# Nanobody substitutions against an archaeal oxidoreductase-domain protein

A tyrosine flanked by acidic residues on a helix marks the site studied here on the target, an archaeal aldehyde ferredoxin oxidoreductase C-terminal domain-containing protein. All structures are modelled, and every binding outcome is a prediction drawn from them, not a measurement.

Target sequence: MTRDYRDIGSGKVLSINISGNEFLGKITLGLWDKLGFAPKTEEDCKIVGRICRNYLKYQEWQEYSSFKYFQEKCGLEKLSKYDIEWLEEVADFFENAKGIDPDY

Starting nanobody: EVQLVESGGGLVQPGGSLRLSCAASGFPIYRAAMSWVRQAPGKGLEWIGRILQAGMTRYNPSLKSLVTISRDNSKNTLYLQMNSLRAEDTATYYCAKGPSGFGGSSDDDYDAEYWGQGTTVTVSS

Structure prediction before any mutation:
Amino acid sequence: MTRDYRDIGSGKVLSINISGNEFLGKITLGLWDKLGFAPKTEEDCKIVGRICRNYLKYQEWQEYSSFKYFQEKCGLEKLSKYDIEWLEEVADFFENAKGIDPDY
Amino acid sequence: EVQLVESGGGLVQPGGSLRLSCAASGFPIYRAAMSWVRQAPGKGLEWIGRILQAGMTRYNPSLKSLVTISRDNSKNTLYLQMNSLRAEDTATYYCAKGPSGFGGSSDDDYDAEYWGQGTTVTVSS
Repeated sequence: MTRDYRDIGSGKVLSINISGNEFLGKITLGLWDKLGFAPKTEEDCKIVGRICRNYLKYQEWQEYSSFKYFQEKCGLEKLSKYDIEWLEEVADFFENAKGIDPDY
Repeated sequence: EVQLVESGGGLVQPGGSLRLSCAASGFPIYRAAMSWVRQAPGKGLEWIGRILQAGMTRYNPSLKSLVTISRDNSKNTLYLQMNSLRAEDTATYYCAKGPSGFGGSSDDDYDAEYWGQGTTVTVSS
């Protein structure tokens, strides 16, 4: 099921599909699931955003062996151009969020 | 059924400005990556840019200073603002719907699920 996330600070909405939800579960090592697929506080949003941002940095990093090991451990594939842009937007959204509207 | 209908094209003088609209139906526009693409007479497609689900934009570097992509989620409408128009900006302008989230496998800026029929802009004296 696709879920819509509204930032209570900016009013911006981010939509996350089933595959995106599963990906976030993997790269956060289950934290996303523990948060009920919705970080409610500013602090939890920043943690999720930082994890997304760090994954993007590792994707670009020249130390290929460290990143490759992480991908193998988590069962992850190389991101397409579109998926990189998607994750950049997700990182920006949560890094700047004040919390997710529970009633949206 | 997904439909994209562009409007706002027409004749405009060099140096002028124009805002194109793309009315979307069949899906909430904020749930998909949306692109603008143009095709000048006798030329191939030229990708202009895209707006992502939460509003982040990406632009063709050669056009970045001339165009702005925005949208109005309450009207389910995508916009393209064009400024300082020149004769070479004469083209048919298309809006296009990209993937609705993670798992889109495309590395191609021109890969879209649905296209509008286009609106024609003519820049002439």

Numbering is sequential along each chain, not an antibody scheme. Initially, the binder's CDR1 loop meets target D4, S15 and the tyrosine, Y82. CDR2 faces target E85, E88 and E89, while CDR3 reaches target F23 and W86. Each mutant is made from, and compared with, the best design so far, called the working design.

## 1. A33V, R50F, G104R, D107E

Taken together, A33V, R50F, G104R and D107E appear to strongly disfavor predicted binding. Previously, binder A33 lies against target Y82, R50 pairs with target E85, G104 grazes target Y82 and D83, and D107 hydrogen-bonds to target K81's backbone. No reliable pose emerges, and no single substitution can be blamed.

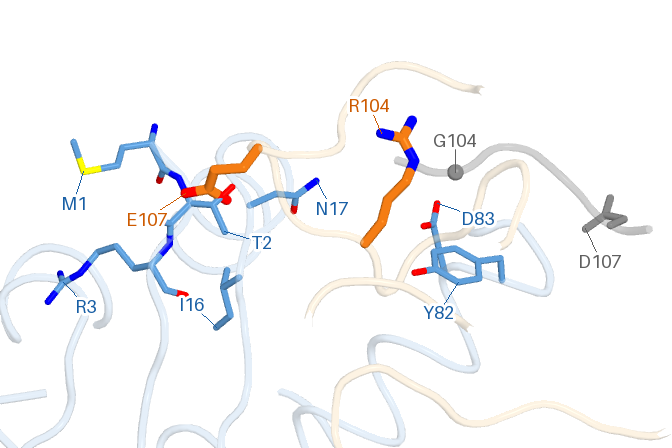
G104R and D107E on the earlier pose near target N17, Y82 and D83, with old side chains gray, new ones orange and target residues blue. In every panel, a dashed line is a polar contact in that particular model; a bond that most other predictions lack is treated as absent in the text.

## 2. Q53P, M56R, R58K, P99D

The model suggests that Q53P, M56R, R58K and P99D leave affinity far lower than before. The original residues collectively engage target Y82, E88, E89 and D92; the mutant's placement is uncertain. Proline cannot donate a backbone hydrogen bond to target E89, one possible cause among several.

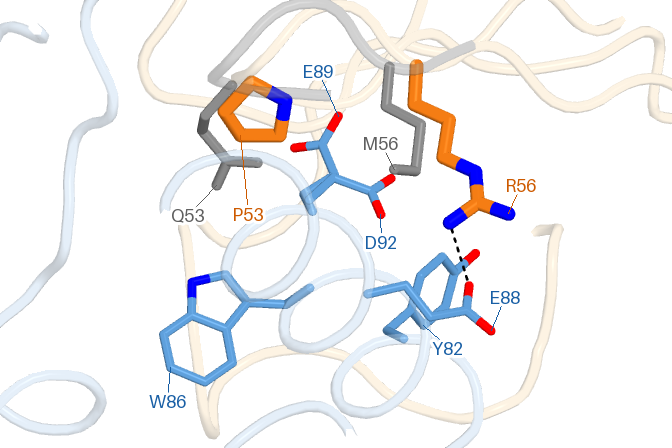
M56R and Q53P with target Y82, E88, E89 and D92.

## 3. L52R

The L52R substitution greatly reduces predicted affinity. In CDR2, leucine rests against target E85 and E89. Arginine complements their charge yet yields no dependable pose, suggesting that fit matters more than charge here.

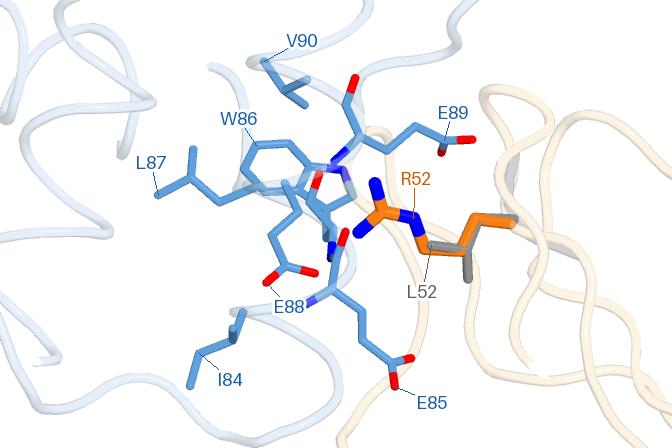
L52R on the earlier pose, beside target E85, W86 and E89.

## 4. R58H

Predicted affinity after R58H is improved. This CDR2 position trades a salt bridge with target E88 for packing against target E85, while binder P99 loses its backbone hydrogen bond to target Y82. A compact ring may suit this helix surface better than a long, flexible arginine. R58H is carried forward.

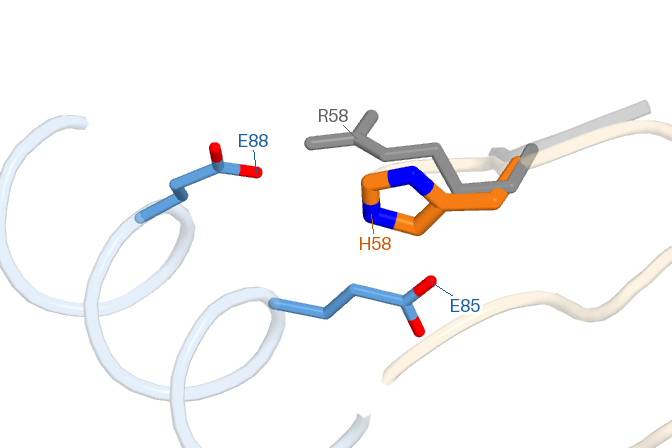
R58H with target E85 and E88.

## 5. R50H

In the R50H variant, the binder's modelled hold on the target is weaker. The CDR2 arginine forms a salt bridge with target E85, despite lying near the positive target K81. Histidine avoids that repulsion but offers only a hydrogen bond to E85, so the charge pair probably outweighs its cost.

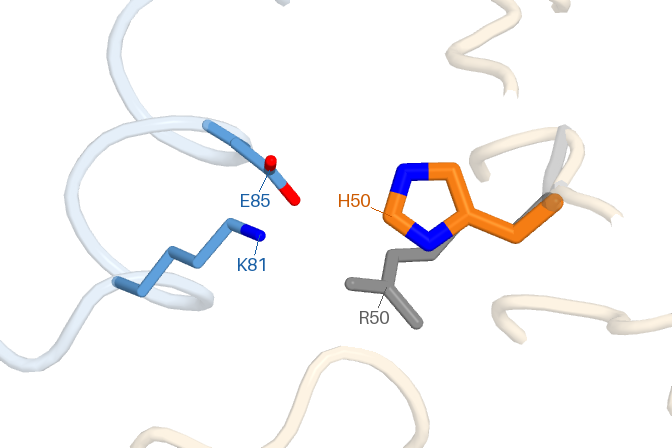
R50H with target K81 and E85.

## 6. F102Y

The binder with F102Y is predicted to be comparable to the working design. Either CDR3 ring nestles against target S19, G20, F23, D83 and W86, although tyrosine loses contact with target L79. The added hydroxyl seems tolerated without benefit, and F102 stays.

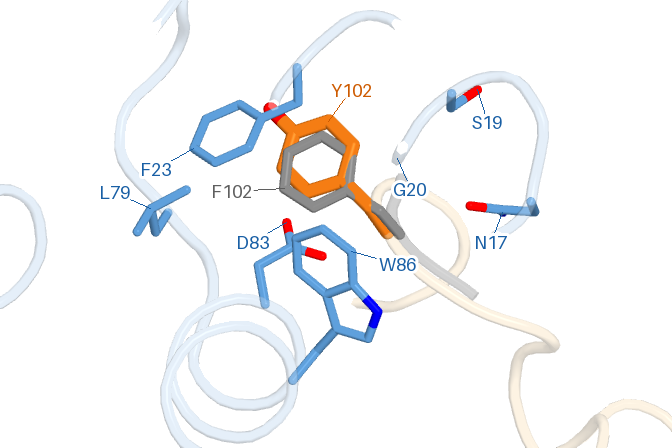
F102Y among target S19, F23, L79 and W86.

## 7. L52N

Taken on its own, L52N appears to sharply disfavor computed binding. Leucine contacts target Y82, E85 and E89, whereas asparagine, in a different binding pose, touches target S19 and hydrogen-bonds to target E22. Leucine's nonpolar bulk may be what seats CDR2 on its helix.

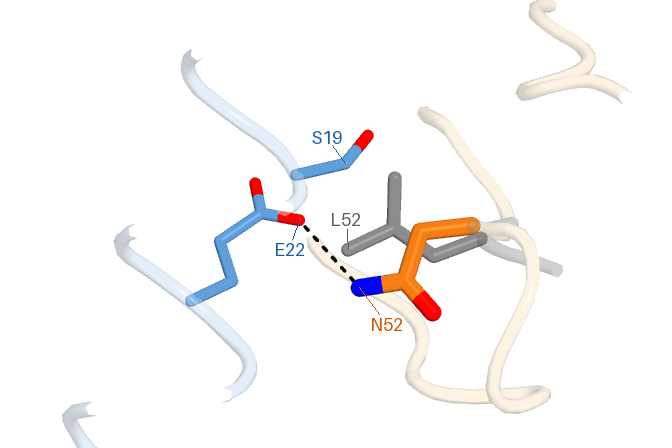
L52N with target S19 and E22, the old binder overlaid on the new pose.

## 8. R31L

The model suggests that R31L leaves affinity much lower than before. The CDR1 arginine pairs with target D4 and leans on target S15. Leucine gives no trustworthy pose, plausibly because it cannot make the salt bridge.

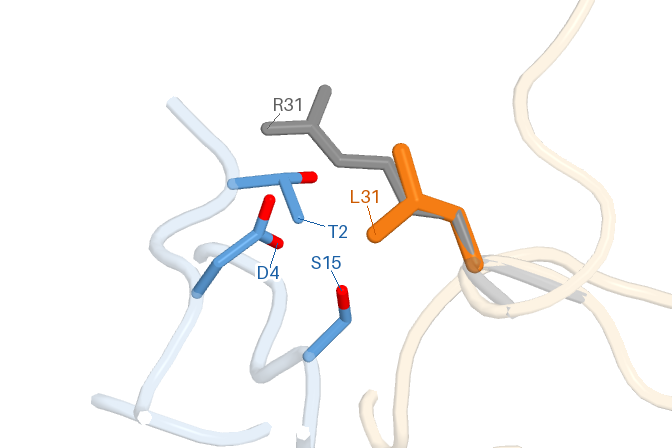
R31L on the earlier pose, near target T2, D4 and S15.

## 9. Q53T, G103R, S105Y

The Q53T, G103R and S105Y substitutions together enhance predicted affinity. In CDR2, T53 gives up glutamine's hydrogen bond to target Y82 but adds bonds to target E89 and the backbone of target S15. In CDR3, R103 adds a salt bridge with target E77 and packing against target S19, while Y105 loses serine's contacts with target S80, Y82 and D83.

The new polar contacts may outweigh those lost, but the individual contributions cannot be separated. All three substitutions join the working design.

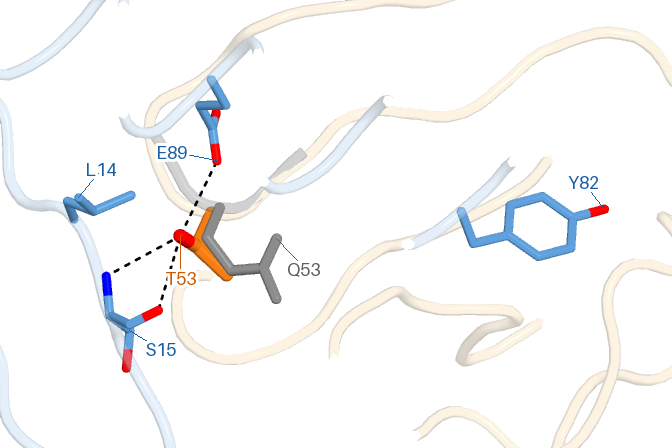
Q53T with target L14, S15, Y82 and E89.

## 10. G55H

Computed affinity after G55H is greatly reduced. The CDR2 backbone hydrogen bond to target E89 persists, so the contacts do not explain the drop. The loop may need a backbone shape that glycine adopts most easily.

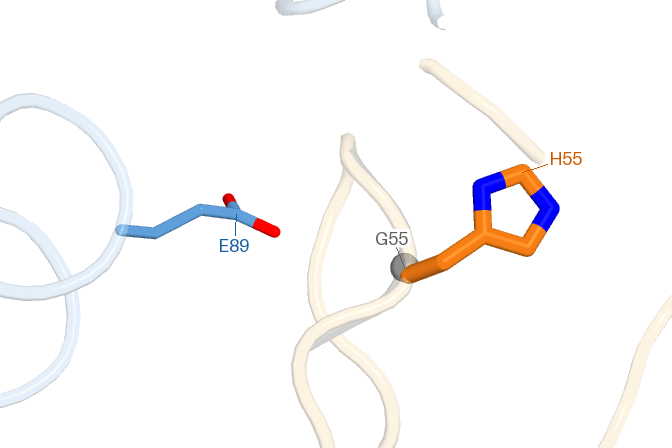
G55H beside target E89.

## 11. G55Q, F102L, D109E

In the variant with G55Q, F102L and D109E, the binder's predicted hold is far weaker. Beforehand, binder G55 bonds to target E89, F102 sits against target F23 and W86, and D109 engages target K81 and Y82. The mutant cannot be placed reliably. Losing the glycine might suffice, given G55H, but removing the ring or lengthening the acid could also contribute.

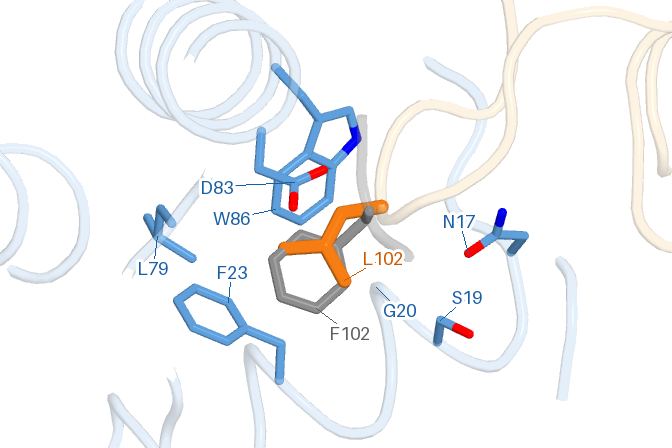
F102L among target F23, L79, D83 and W86.

## 12. A33T, P99D, S100G, E113D

The binder with A33T, P99D, S100G and E113D is predicted to bind more strongly than the working design. In CDR1, T33 packs against and hydrogen-bonds to target Y82, where alanine has no lasting contact. In CDR3, D99 replaces proline's packing with a backbone hydrogen bond to the same tyrosine, and binder G101 gains one too. Position 100 still only brushes the target, and position 113 makes no stable contact.

Better hydrogen bonding around target Y82 may explain the gain, and all four are carried forward. P99D also occurs in mutant 2, showing how little a group's outcome reveals about one member.

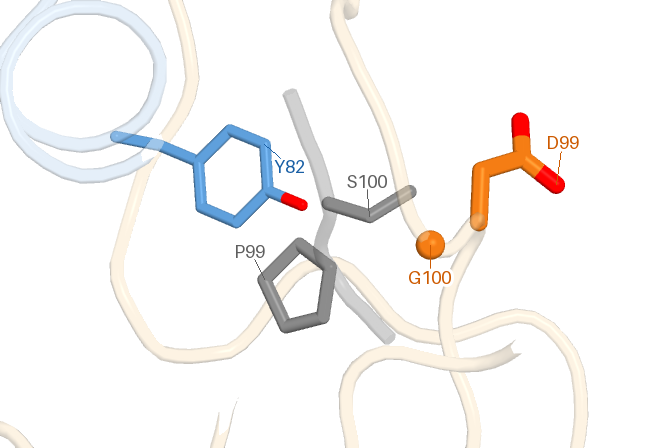
P99D and S100G with target Y82, the old binder overlaid on the new pose.

## 13. A54Y, F102H, G104R

Taken together, A54Y, F102H and G104R appear to disfavor predicted binding. Binder Y54 keeps alanine's contacts and also reaches target K12 and F93, while R104 adds packing against target Y82. Binder H102 stays against target F23 and W86 but loses target L79. Its more polar ring may suit that hydrophobic patch less well, though the added bulk elsewhere could equally be responsible.

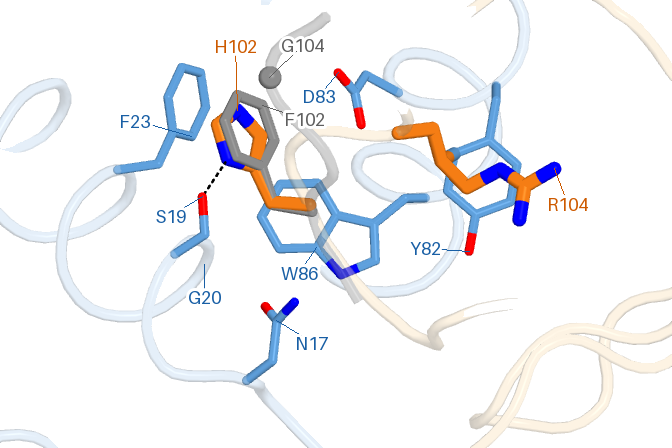
F102H and G104R with target S19, F23, Y82 and W86.

## 14. R50F

The model suggests that R50F leaves affinity far lower than before. Phenylalanine touches target Y82 and E85 but cannot form arginine's salt bridge. The pose shifts, and binder L52 loses its packing against target E85 and W86. As with R50H, the positive charge seems important.

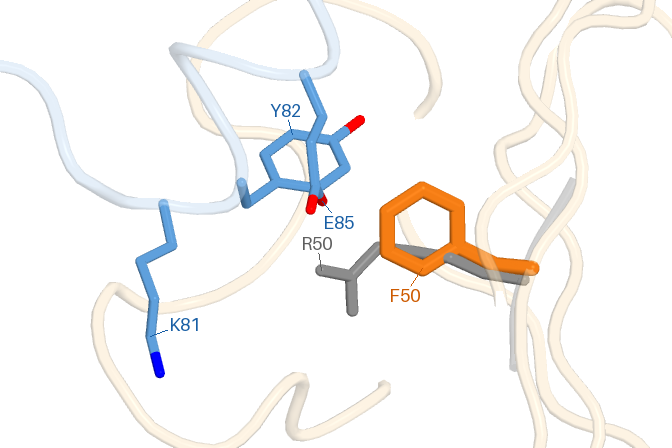
R50F with target K81, Y82 and E85.

## 15. L52K, F102Y, R103L, Y105R

The L52K, F102Y, R103L and Y105R substitutions sharply reduce expected affinity. In the working design, binder L52 and F102 both touch target W86, R103 contacts target Y82 and D83, and Y105 skims the surface. No credible pose remains. L52K is a likelier cause than F102Y given the single mutants, but it is not isolated.

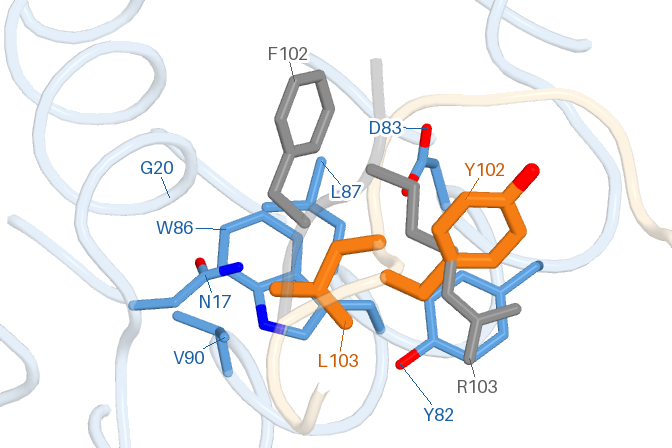
F102Y and R103L on the earlier pose, near target Y82, D83 and W86.

## 16. T33S, L52V, G101A

In the variant with T33S, L52V and G101A, the binder's computed hold is much weaker. Beforehand, binder T33 and G101 hydrogen-bond to target Y82, and L52 spans target E85, W86 and E89. Each substitution adds or removes just one carbon, yet the pose becomes uncertain, suggesting a close fit at one or more of these positions.

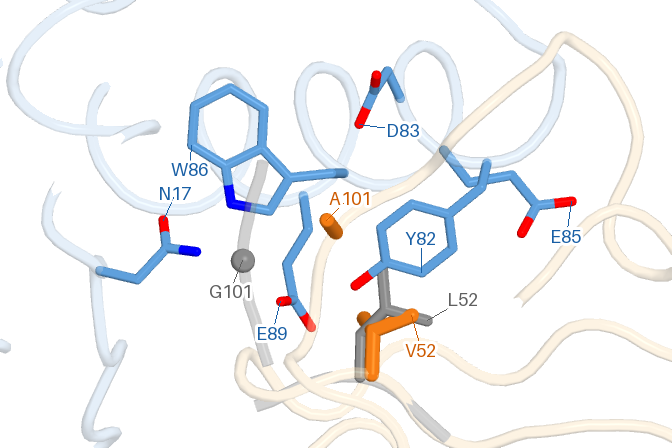
L52V and G101A on the earlier pose, near target Y82, E85, W86 and E89.

## Design and target preferences

The best design is mutant 12, which carries A33T, Q53T, R58H, P99D, S100G, G103R, S105Y and E113D and is predicted to bind far better than the starting nanobody.

Final sequence: EVQLVESGGGLVQPGGSLRLSCAASGFPIYRATMSWVRQAPGKGLEWIGRILTAGMTHYNPSLKSLVTISRDNSKNTLYLQMNSLRAEDTATYYCAKGDGGFRGYSDDDYDADYWGQGTTVTVSS

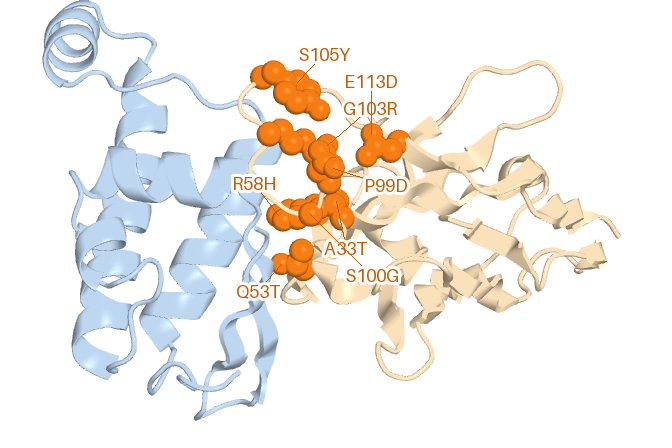
The whole final complex, with the target pale blue, the binder pale orange and side chains that differ from the start as orange spheres.

The predictions favor arginines at binder positions 31 and 50, paired with target D4 and E85. They also favor leucine at 52 against the helix, and glycine at 55 within the CDR2 stretch whose backbone bonds to target E89. At binder position 102, phenylalanine or tyrosine suits the patch around target F23 and W86, and at 58 histidine is preferred to arginine.

Threonines at binder positions 33 and 53, arginine at 103 and CDR3 backbone bonds to target Y82 accompany predicted gains, though only in combinations. The models argue against removing the charge at 31 or 50, placing polar or charged side chains at 52, and enlarging 55.